Minibinder mutants against a bacterial YtoQ family protein

The target is a bacterial YtoQ family protein: MSDEKRVRDDLIIYAAGEIHSDWRDQLRGHLEELGIDIHVVGPQEVHDRSDSVGEDILGEQPAPVYRDLMGARVNTLRTRVLMQRADVCVAYFGPKYKQWNTALDAGAAIASGVPLILVRSEENVHALKELDALASLTVETLEQAAQAVAYIFE

The starting minibinder is: SKELTRAEKEELVRKFRKQEALTDDELEDLAWLFADPNFDPKEFGLTERENKIFRAFAGAALANDPEYN

Structure prediction before any mutation:
Amino acid sequence: MSDEKRVRDDLIIYAAGEIHSDWRDQLRGHLEELGIDIHVVGPQEVHDRSDSVGEDILGEQPAPVYRDLMGARVNTLRTRVLMQRADVCVAYFGPKYKQWNTALDAGAAIASGVPLILVRSEENVHALKELDALASLTVETLEQAAQAVAYIFE
Amino acid sequence: SKELTRAEKEELVRKFRKQEALTDDELEDLAWLFADPNFDPKEFGLTERENKIFRAFAGAALANDPEYN
Repeated sequence: MSDEKRVRDDLIIYAAGEIHSDWRDQLRGHLEELGIDIHVVGPQEVHDRSDSVGEDILGEQPAPVYRDLMGARVNTLRTRVLMQRADVCVAYFGPKYKQWNTALDAGAAIASGVPLILVRSEENVHALKELDALASLTVETLEQAAQAVAYIFE
Repeated sequence: SKELTRAEKEELVRKFRKQEALTDDELEDLAWLFADPNFDPKEFGLTERENKIFRAFAGAALANDPEYN
């Protein structure tokens, strides 16, 4: 019979989405305002580190295509490990950028049984109808996503 | 859009099902493959659940593409 304010101190959101904007910091801000202590993880957002990680670990590659392949494999391993530990996936589909990897990560969450909160505007309702049908919840704003997460762990 | 051979389609589908690393070009090819009304998931041995997930991937990947909408 616990009366602690939270279930555990290692709660994790996997934040799937583009890495060009500060949307994950916005999400973190909303969660902080609501007083929930949860870790927001996701793809590597530091461009130079993401590009170099294959060579950093495996050594210099003979051509750029092999450098890119090794980097993609390490980054894919990162995503698998982080997704397996996530309590919830928040997938953010903004109005810009083609988001192949966001779509891939959202599908992986569903396939592995990680609950999915889909964040999208009304402009994307048609294109995202199949993903919406598989998601646990669809919201239109990051603030609404944070509110849903905070409620889950009250 | 790009024409893929049957062998190329099979390899891309295999990589997607096994969650192997895929380039952005390969993910784009897969999105259009799964969005194609002539795509038959049974020819690739996809389960009904896999097909739903692959269709969801395609819609999401192409959401901001003017040719898709």

Every structure and binding outcome here comes from computation rather than experiment.

1. The first mutant has leucine in place of Ala60, a residue in the binder's third helix that rests against the target's Phe93 and Ala103. The change seems to hurt predicted binding badly. No reliable bound arrangement emerges, so there are no new contacts to inspect. Probably the space that holds a methyl group cannot take a larger side chain, and alanine stays.

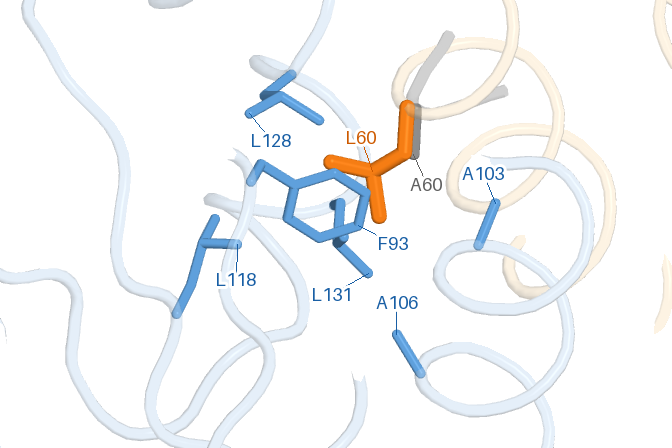
Leucine (orange) in place of Ala60 (gray), overlaid on the earlier design's pose, with target residues including Phe93, Ala103 and Leu131 in blue. The close-ups each come from a single predicted structure, whose polar contacts are dashed; the text goes by what most predictions agree on, which may be fewer bonds.

2. Next comes tyrosine in place of Ala31, which touches the target's Trp100 from the second helix. The binder ends up with about the same predicted affinity as before, and the mutation is not kept. Tyrosine also lies against Trp100. Elsewhere, gains at the target's Thr76, Ala108 and Ala127 may be offset by the loss of other Trp100 contacts and of a salt bridge to its Lys98.

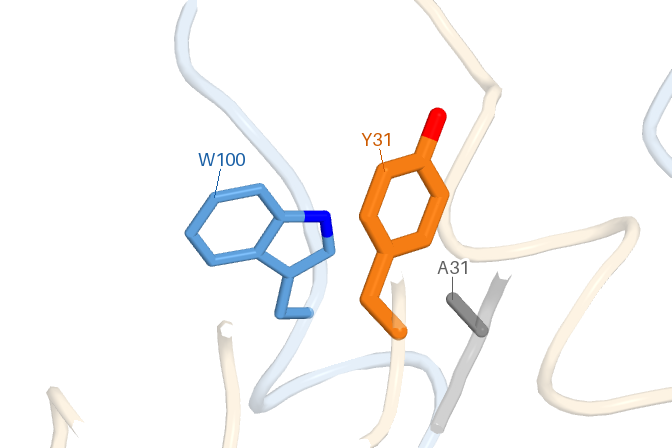
Tyrosine in place of Ala31, beside the target's Trp100.

3. Binding is evaluated for valine in place of Leu62, a third-helix residue that also meets the target's Trp100. The prediction is far worse, so leucine stays. Valine makes no lasting target contact, and the binder's Asp24 stops packing against Trp100, although the backbone of its Ala61 gains a hydrogen bond there. Valine is shorter and, being branched next to the backbone, less suited to a helix, so it may disturb the local shape.

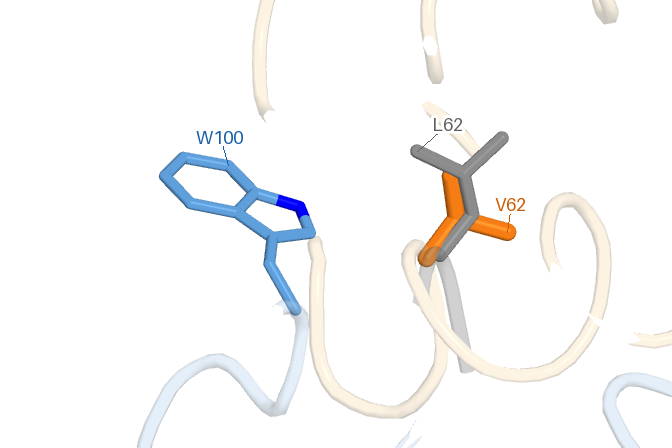
Valine in place of Leu62, with the target's Trp100.

4. This mutant has tyrosine in place of Asp65, which forms a salt bridge with the target's Lys98 from the loop after the third helix. The change seems to help predicted binding, and the mutant becomes the best design so far. Tyrosine lies along Lys98 and hydrogen bonds to the target's Trp100, while the binder's Leu62 loses its contact with that tryptophan. A ring covering lysine's hydrocarbon stem, together with a hydrogen bond, is plausibly worth more here than the charge pair.

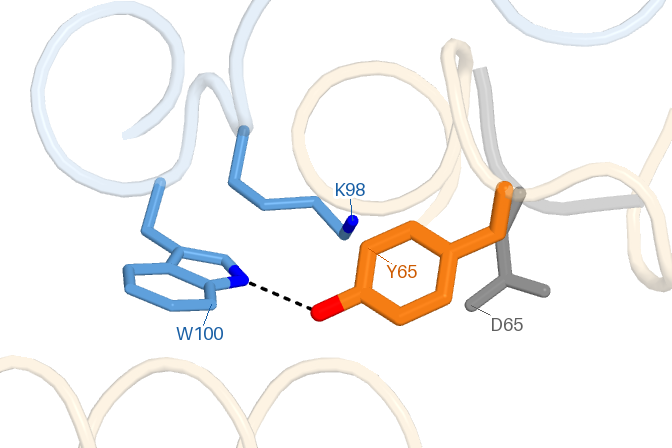
Tyrosine in place of Asp65, with the target's Lys98 and Trp100.

5. With Tyr65 carried forward, phenylalanine goes in place of Leu22, which grazes the target's Ala72 from the loop between the first two helices. The binder ends up with weaker predicted binding, and leucine stays. The ring reaches the target's Leu104, and the binder's Ala21 adds a contact with Thr76 on the target. These gains do not explain the decline, a reminder that more contact need not mean a better design.

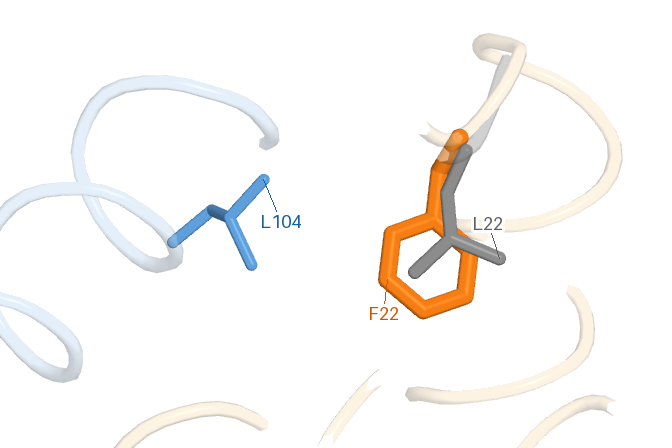
Phenylalanine in place of Leu22, with the target's Leu104.

6. Binding is evaluated for phenylalanine in place of Gln19, a residue in the same loop that only brushes the target's Thr76, Arg80 and Ala111. The prediction worsens, and this mutant is set aside. The ring covers Leu104, Gly107, Ala108 and Ala111 on a target helix, a nonpolar surface that should suit it. However, the binder's Tyr65 loses its hydrogen bond to the target's Trp100, which may outweigh the local gain.

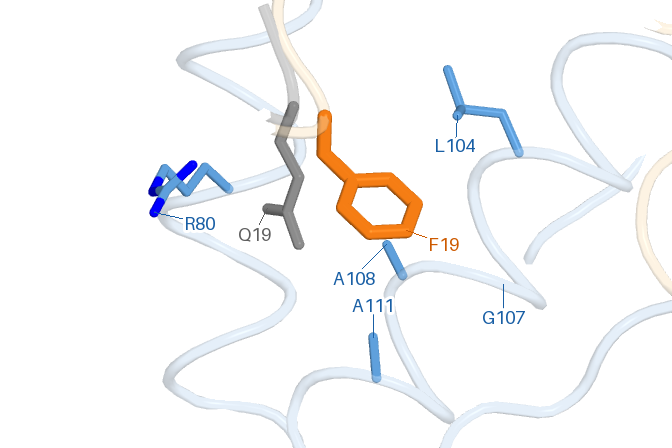
Phenylalanine in place of Gln19, with the target's Arg80, Leu104, Gly107, Ala108 and Ala111.

7. Here glycine stands in place of Ala63, just past the third helix and in faint contact with the target's Asn124 and Ala127. The change seems to hurt modelled binding and is dropped. Glycine still skims Ala127, but the binder's neighbouring Asn64 loses its hydrogen bonds to the target backbone at Gly94 and Lys96, and its Asp24 no longer lies against Trp100. Glycine's flexibility probably loosens the turn that positions Asn64.

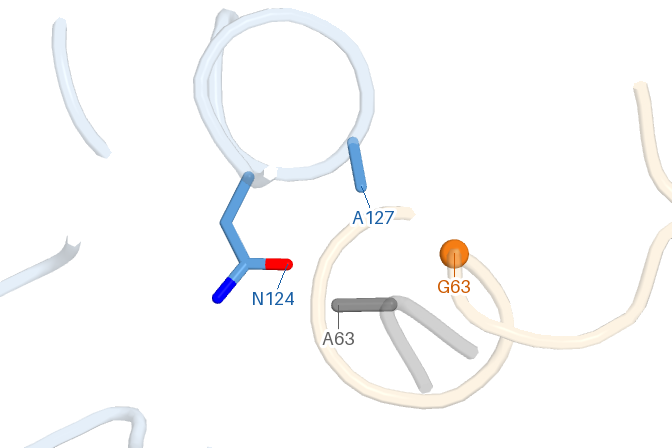
Glycine in place of Ala63, near the target's Asn124 and Ala127.

8. The next mutation is glutamine in place of Asn69, the binder's C-terminal residue, which lightly touches the target's Glu123, Asn124 and Ala127. The design ends up binding worse in the prediction, so asparagine stays. Glutamine merely grazes the target's His126. Farther off, the binder's Ile53 loses contact with Gly107 and its Tyr65 loses the hydrogen bond to Trp100. Those losses may account for the result, though how the chain end causes them is unclear.

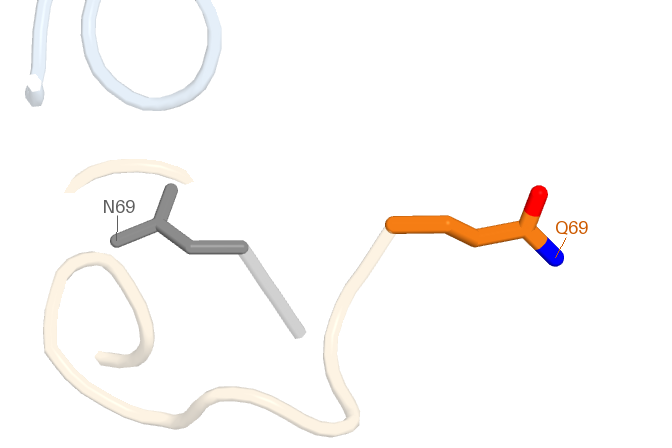
Glutamine in place of Asn69, with the old binder overlaid on the new pose and no target residue close enough to draw.

9. Binding is evaluated for aspartate in place of Glu28, which leans on the target's Trp100 from the second helix. Predicted binding falls sharply, and glutamate is retained. Aspartate still touches Trp100, and the only contact lost is between the binder's Ile53 and the target's Gly107. The charge is unchanged, so shorter reach or aspartate's poorer fit in helices may be responsible. The contacts alone do not explain so large a drop.

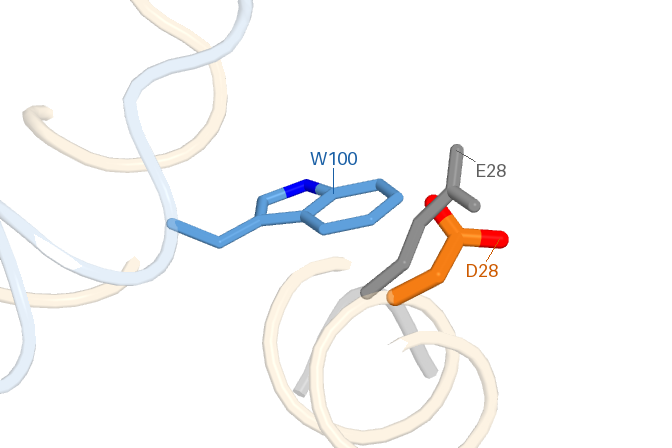
Aspartate in place of Glu28, beside the target's Trp100.

10. This mutant has histidine in place of Arg49, a third-helix residue that hydrogen bonds to the backbone of the target's Ile110. The change seems to hurt computed binding, and arginine stays. Histidine holds no stable contact with the target, the binder's Ile53 slips off Gly107 and Ala111, and its Asp24 loses packing against Trp100. Arginine's long reach likely anchors this part of the helix in a way histidine cannot.

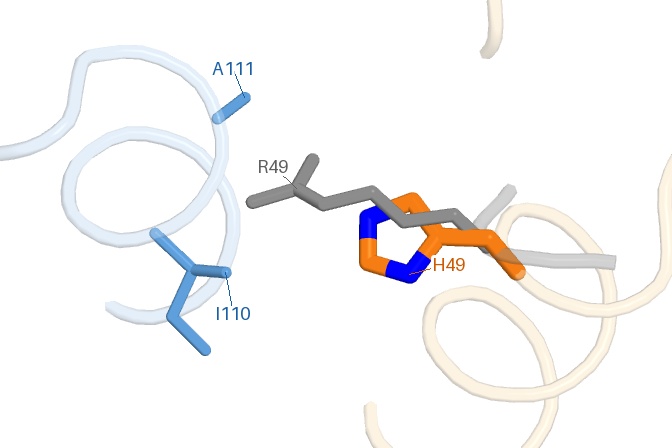
Histidine in place of Arg49, with the target's Ile110 and Ala111.

11. Now alanine goes in place of Phe54, a third-helix residue with no persistent target contact. The binder ends up with stronger predicted binding, making this the best design so far. Alanine does not engage the target either. Elsewhere, the binder's Ala21 gains contact with the target's Thr76, and its Tyr68 loses contact with Ala127. These shifts offer no clear explanation, although removing a bulky ring may let the binder's helices settle differently.

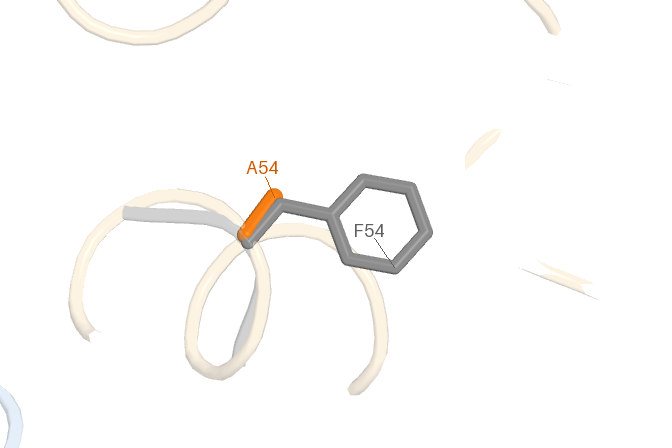
Alanine in place of Phe54, with no target residue close enough to draw.

12. On the design carrying Tyr65 and Ala54, binding is evaluated again for phenylalanine in place of Gln19, which now rests on the target's Ala108. The prediction improves, and this becomes the best design so far. The ring covers the target's Leu104, Gly107, Ala108 and Ala111 as in mutant 6, but this time nothing is lost elsewhere. Small glycine and alanine residues leave a shallow surface that a flat ring can shield from water. The two mutants differ only at position 54, which suggests that alanine there lets the binder accommodate the new ring.

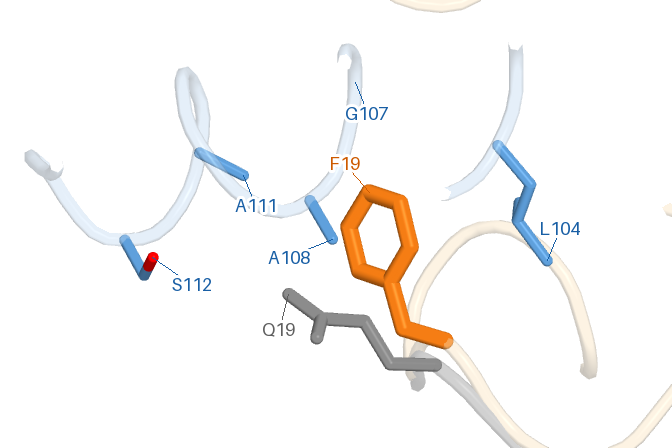
Phenylalanine in place of Gln19, with the target's Leu104, Gly107, Ala108, Ala111 and Ser112.

13. With Phe19 also carried forward, asparagine goes in place of Ala61, which sits against the target's Trp100 in the third helix. The change seems to hurt predicted binding greatly and is discarded. Asparagine keeps that contact and adds a hydrogen bond to Trp100. However, the binder's Asp24 loses both its packing against Trp100 and its hydrogen bond to the target's Asn101, among other shifts. The larger polar group probably crowds a closely fitted site, costing more than its hydrogen bond returns.

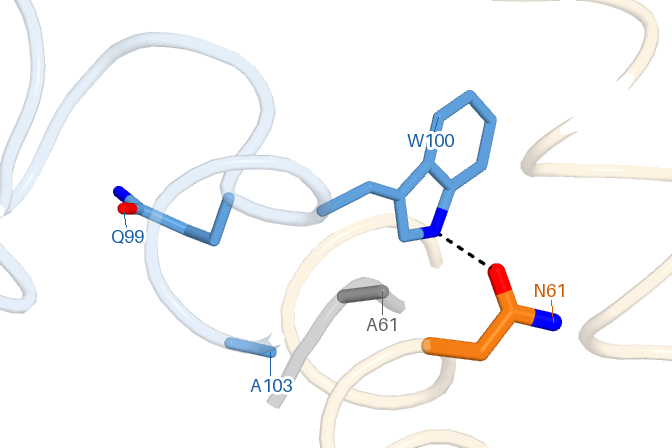
Asparagine in place of Ala61, with the target's Gln99, Trp100 and Ala103.

14. The next mutant has tryptophan in place of Ala60, whose methyl group meets the target's Phe93 and Ala103. The binder ends up with far weaker predicted binding, and alanine stays. Tryptophan touches both of those residues, reaches the target's Trp100, Asn124, Ala127 and Leu128, and hydrogen bonds to the backbone of its Gln99. Meanwhile, the binder's Ala21 loses the target's Arg73 and Thr76, and its Thr23 loses Asp68. As with leucine, size is the likely problem: the ring may act as a wedge that lifts the distant loop.

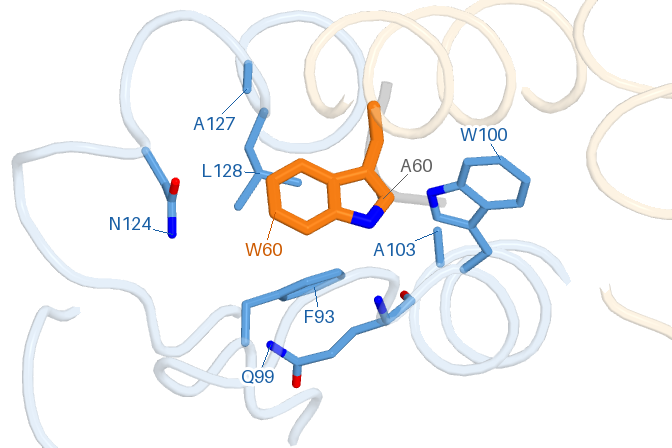
Tryptophan in place of Ala60, among the target's Phe93, Gln99, Trp100, Ala103, Asn124, Ala127 and Leu128.

15. Binding is evaluated for phenylalanine in place of Tyr68, a residue in the binder's tail that touches the target's Ala127 in the best design so far. The mutation neither helps nor hurts predicted binding appreciably, so tyrosine stays. Phenylalanine makes the same contact and nothing else changes, suggesting that the hydroxyl group contributes little.

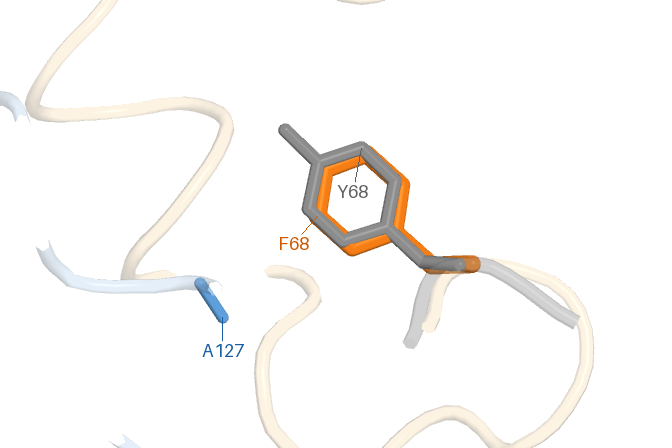
Phenylalanine in place of Tyr68, beside the target's Ala127.

16. This mutant puts lysine in place of Ala60, again at the contact with the target's Phe93 and Ala103. The change seems to hurt predicted binding severely and is not kept. The modelled complex has no dependable arrangement. Lysine probably overfills the site as leucine and tryptophan appear to, with the added cost of burying a charge in largely nonpolar surroundings.

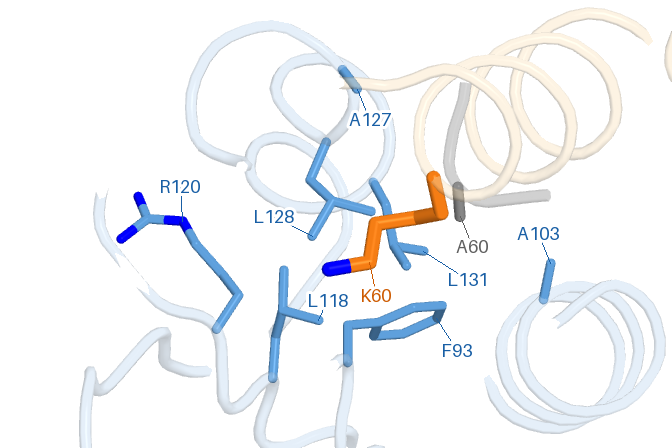
Lysine in place of Ala60, overlaid on the earlier design's pose, with target residues including Phe93, Ala103, Arg120 and Leu128.

17. Leucine goes in place of Ala21, a loop residue nestled against the target's Ala72, Arg73 and Thr76. The design ends up binding worse in the prediction, and alanine stays. Leucine touches the target's Ala72 and Asn75 and makes a backbone hydrogen bond to Thr76, but no longer meets Arg73. The binder's Thr23 also comes away from the target's Asp68 and Leu69, so the extra bulk likely displaces the loop.

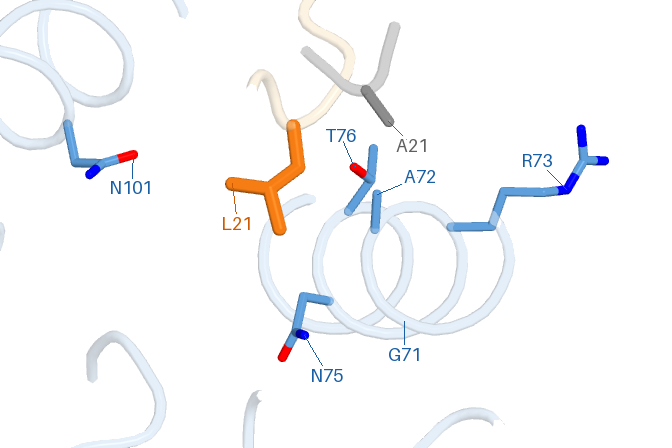
Leucine in place of Ala21, with target residues including Ala72, Arg73, Asn75 and Thr76.

The best design overall is mutant 12, which is predicted to bind far better than the start. It has phenylalanine in place of Gln19, alanine in place of Phe54 and tyrosine in place of Asp65, and its interface is modelled with confidence.

Its sequence is: SKELTRAEKEELVRKFRKFEALTDDELEDLAWLFADPNFDPKEFGLTERENKIARAFAGAALANYPEYN

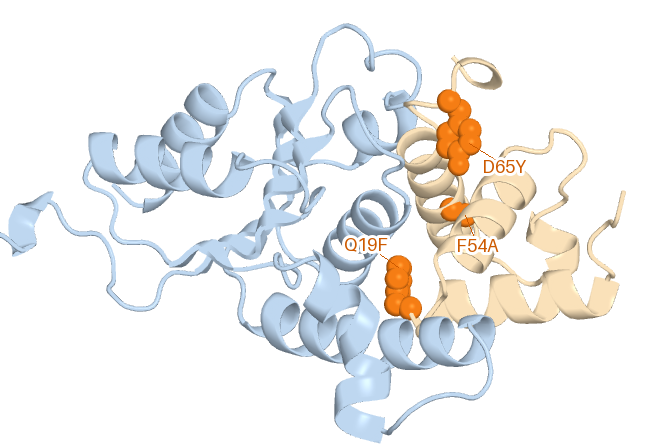
The whole final complex, with the target in pale blue, the binder in pale orange and the side chains that differ from the start as orange spheres.

The predictions favor a binder that surrounds the target's Trp100 and covers the nonpolar helix face from Ala103 to Ala111. The binder's Asp24, Leu27, Glu28, Ala61 and Tyr65 enclose the tryptophan, with glutamate preferred to aspartate at position 28 and tyrosine preferred to aspartate at 65. Its hydrophobic Phe16, Phe19, Ile53 and Phe57 cover the helix face, although Phe19 helps only in the design that has alanine at 54.

Around that core, the favored design keeps polar anchors with suitable reach. The binder's Arg49 bonds to the target backbone at Ile110, and its Asn64 does so at Gly94, Lys96 and Tyr97. Its Arg55 pairs with the target's Glu130, although neither Arg55 nor Asn64 is tested by mutation. Binder positions 31 and 68 tolerate the aromatic replacements tried, without benefit.

Where the surfaces come close, the predictions favor alanine, above all at binder positions 60 and 61 and also at 21. They argue against bulk or charge at 60, valine at 62, glycine at 63, histidine at 49, phenylalanine at 22 and glutamine at 69. Extra contacts made by a larger side chain have to be weighed against what it displaces across the rest of the interface.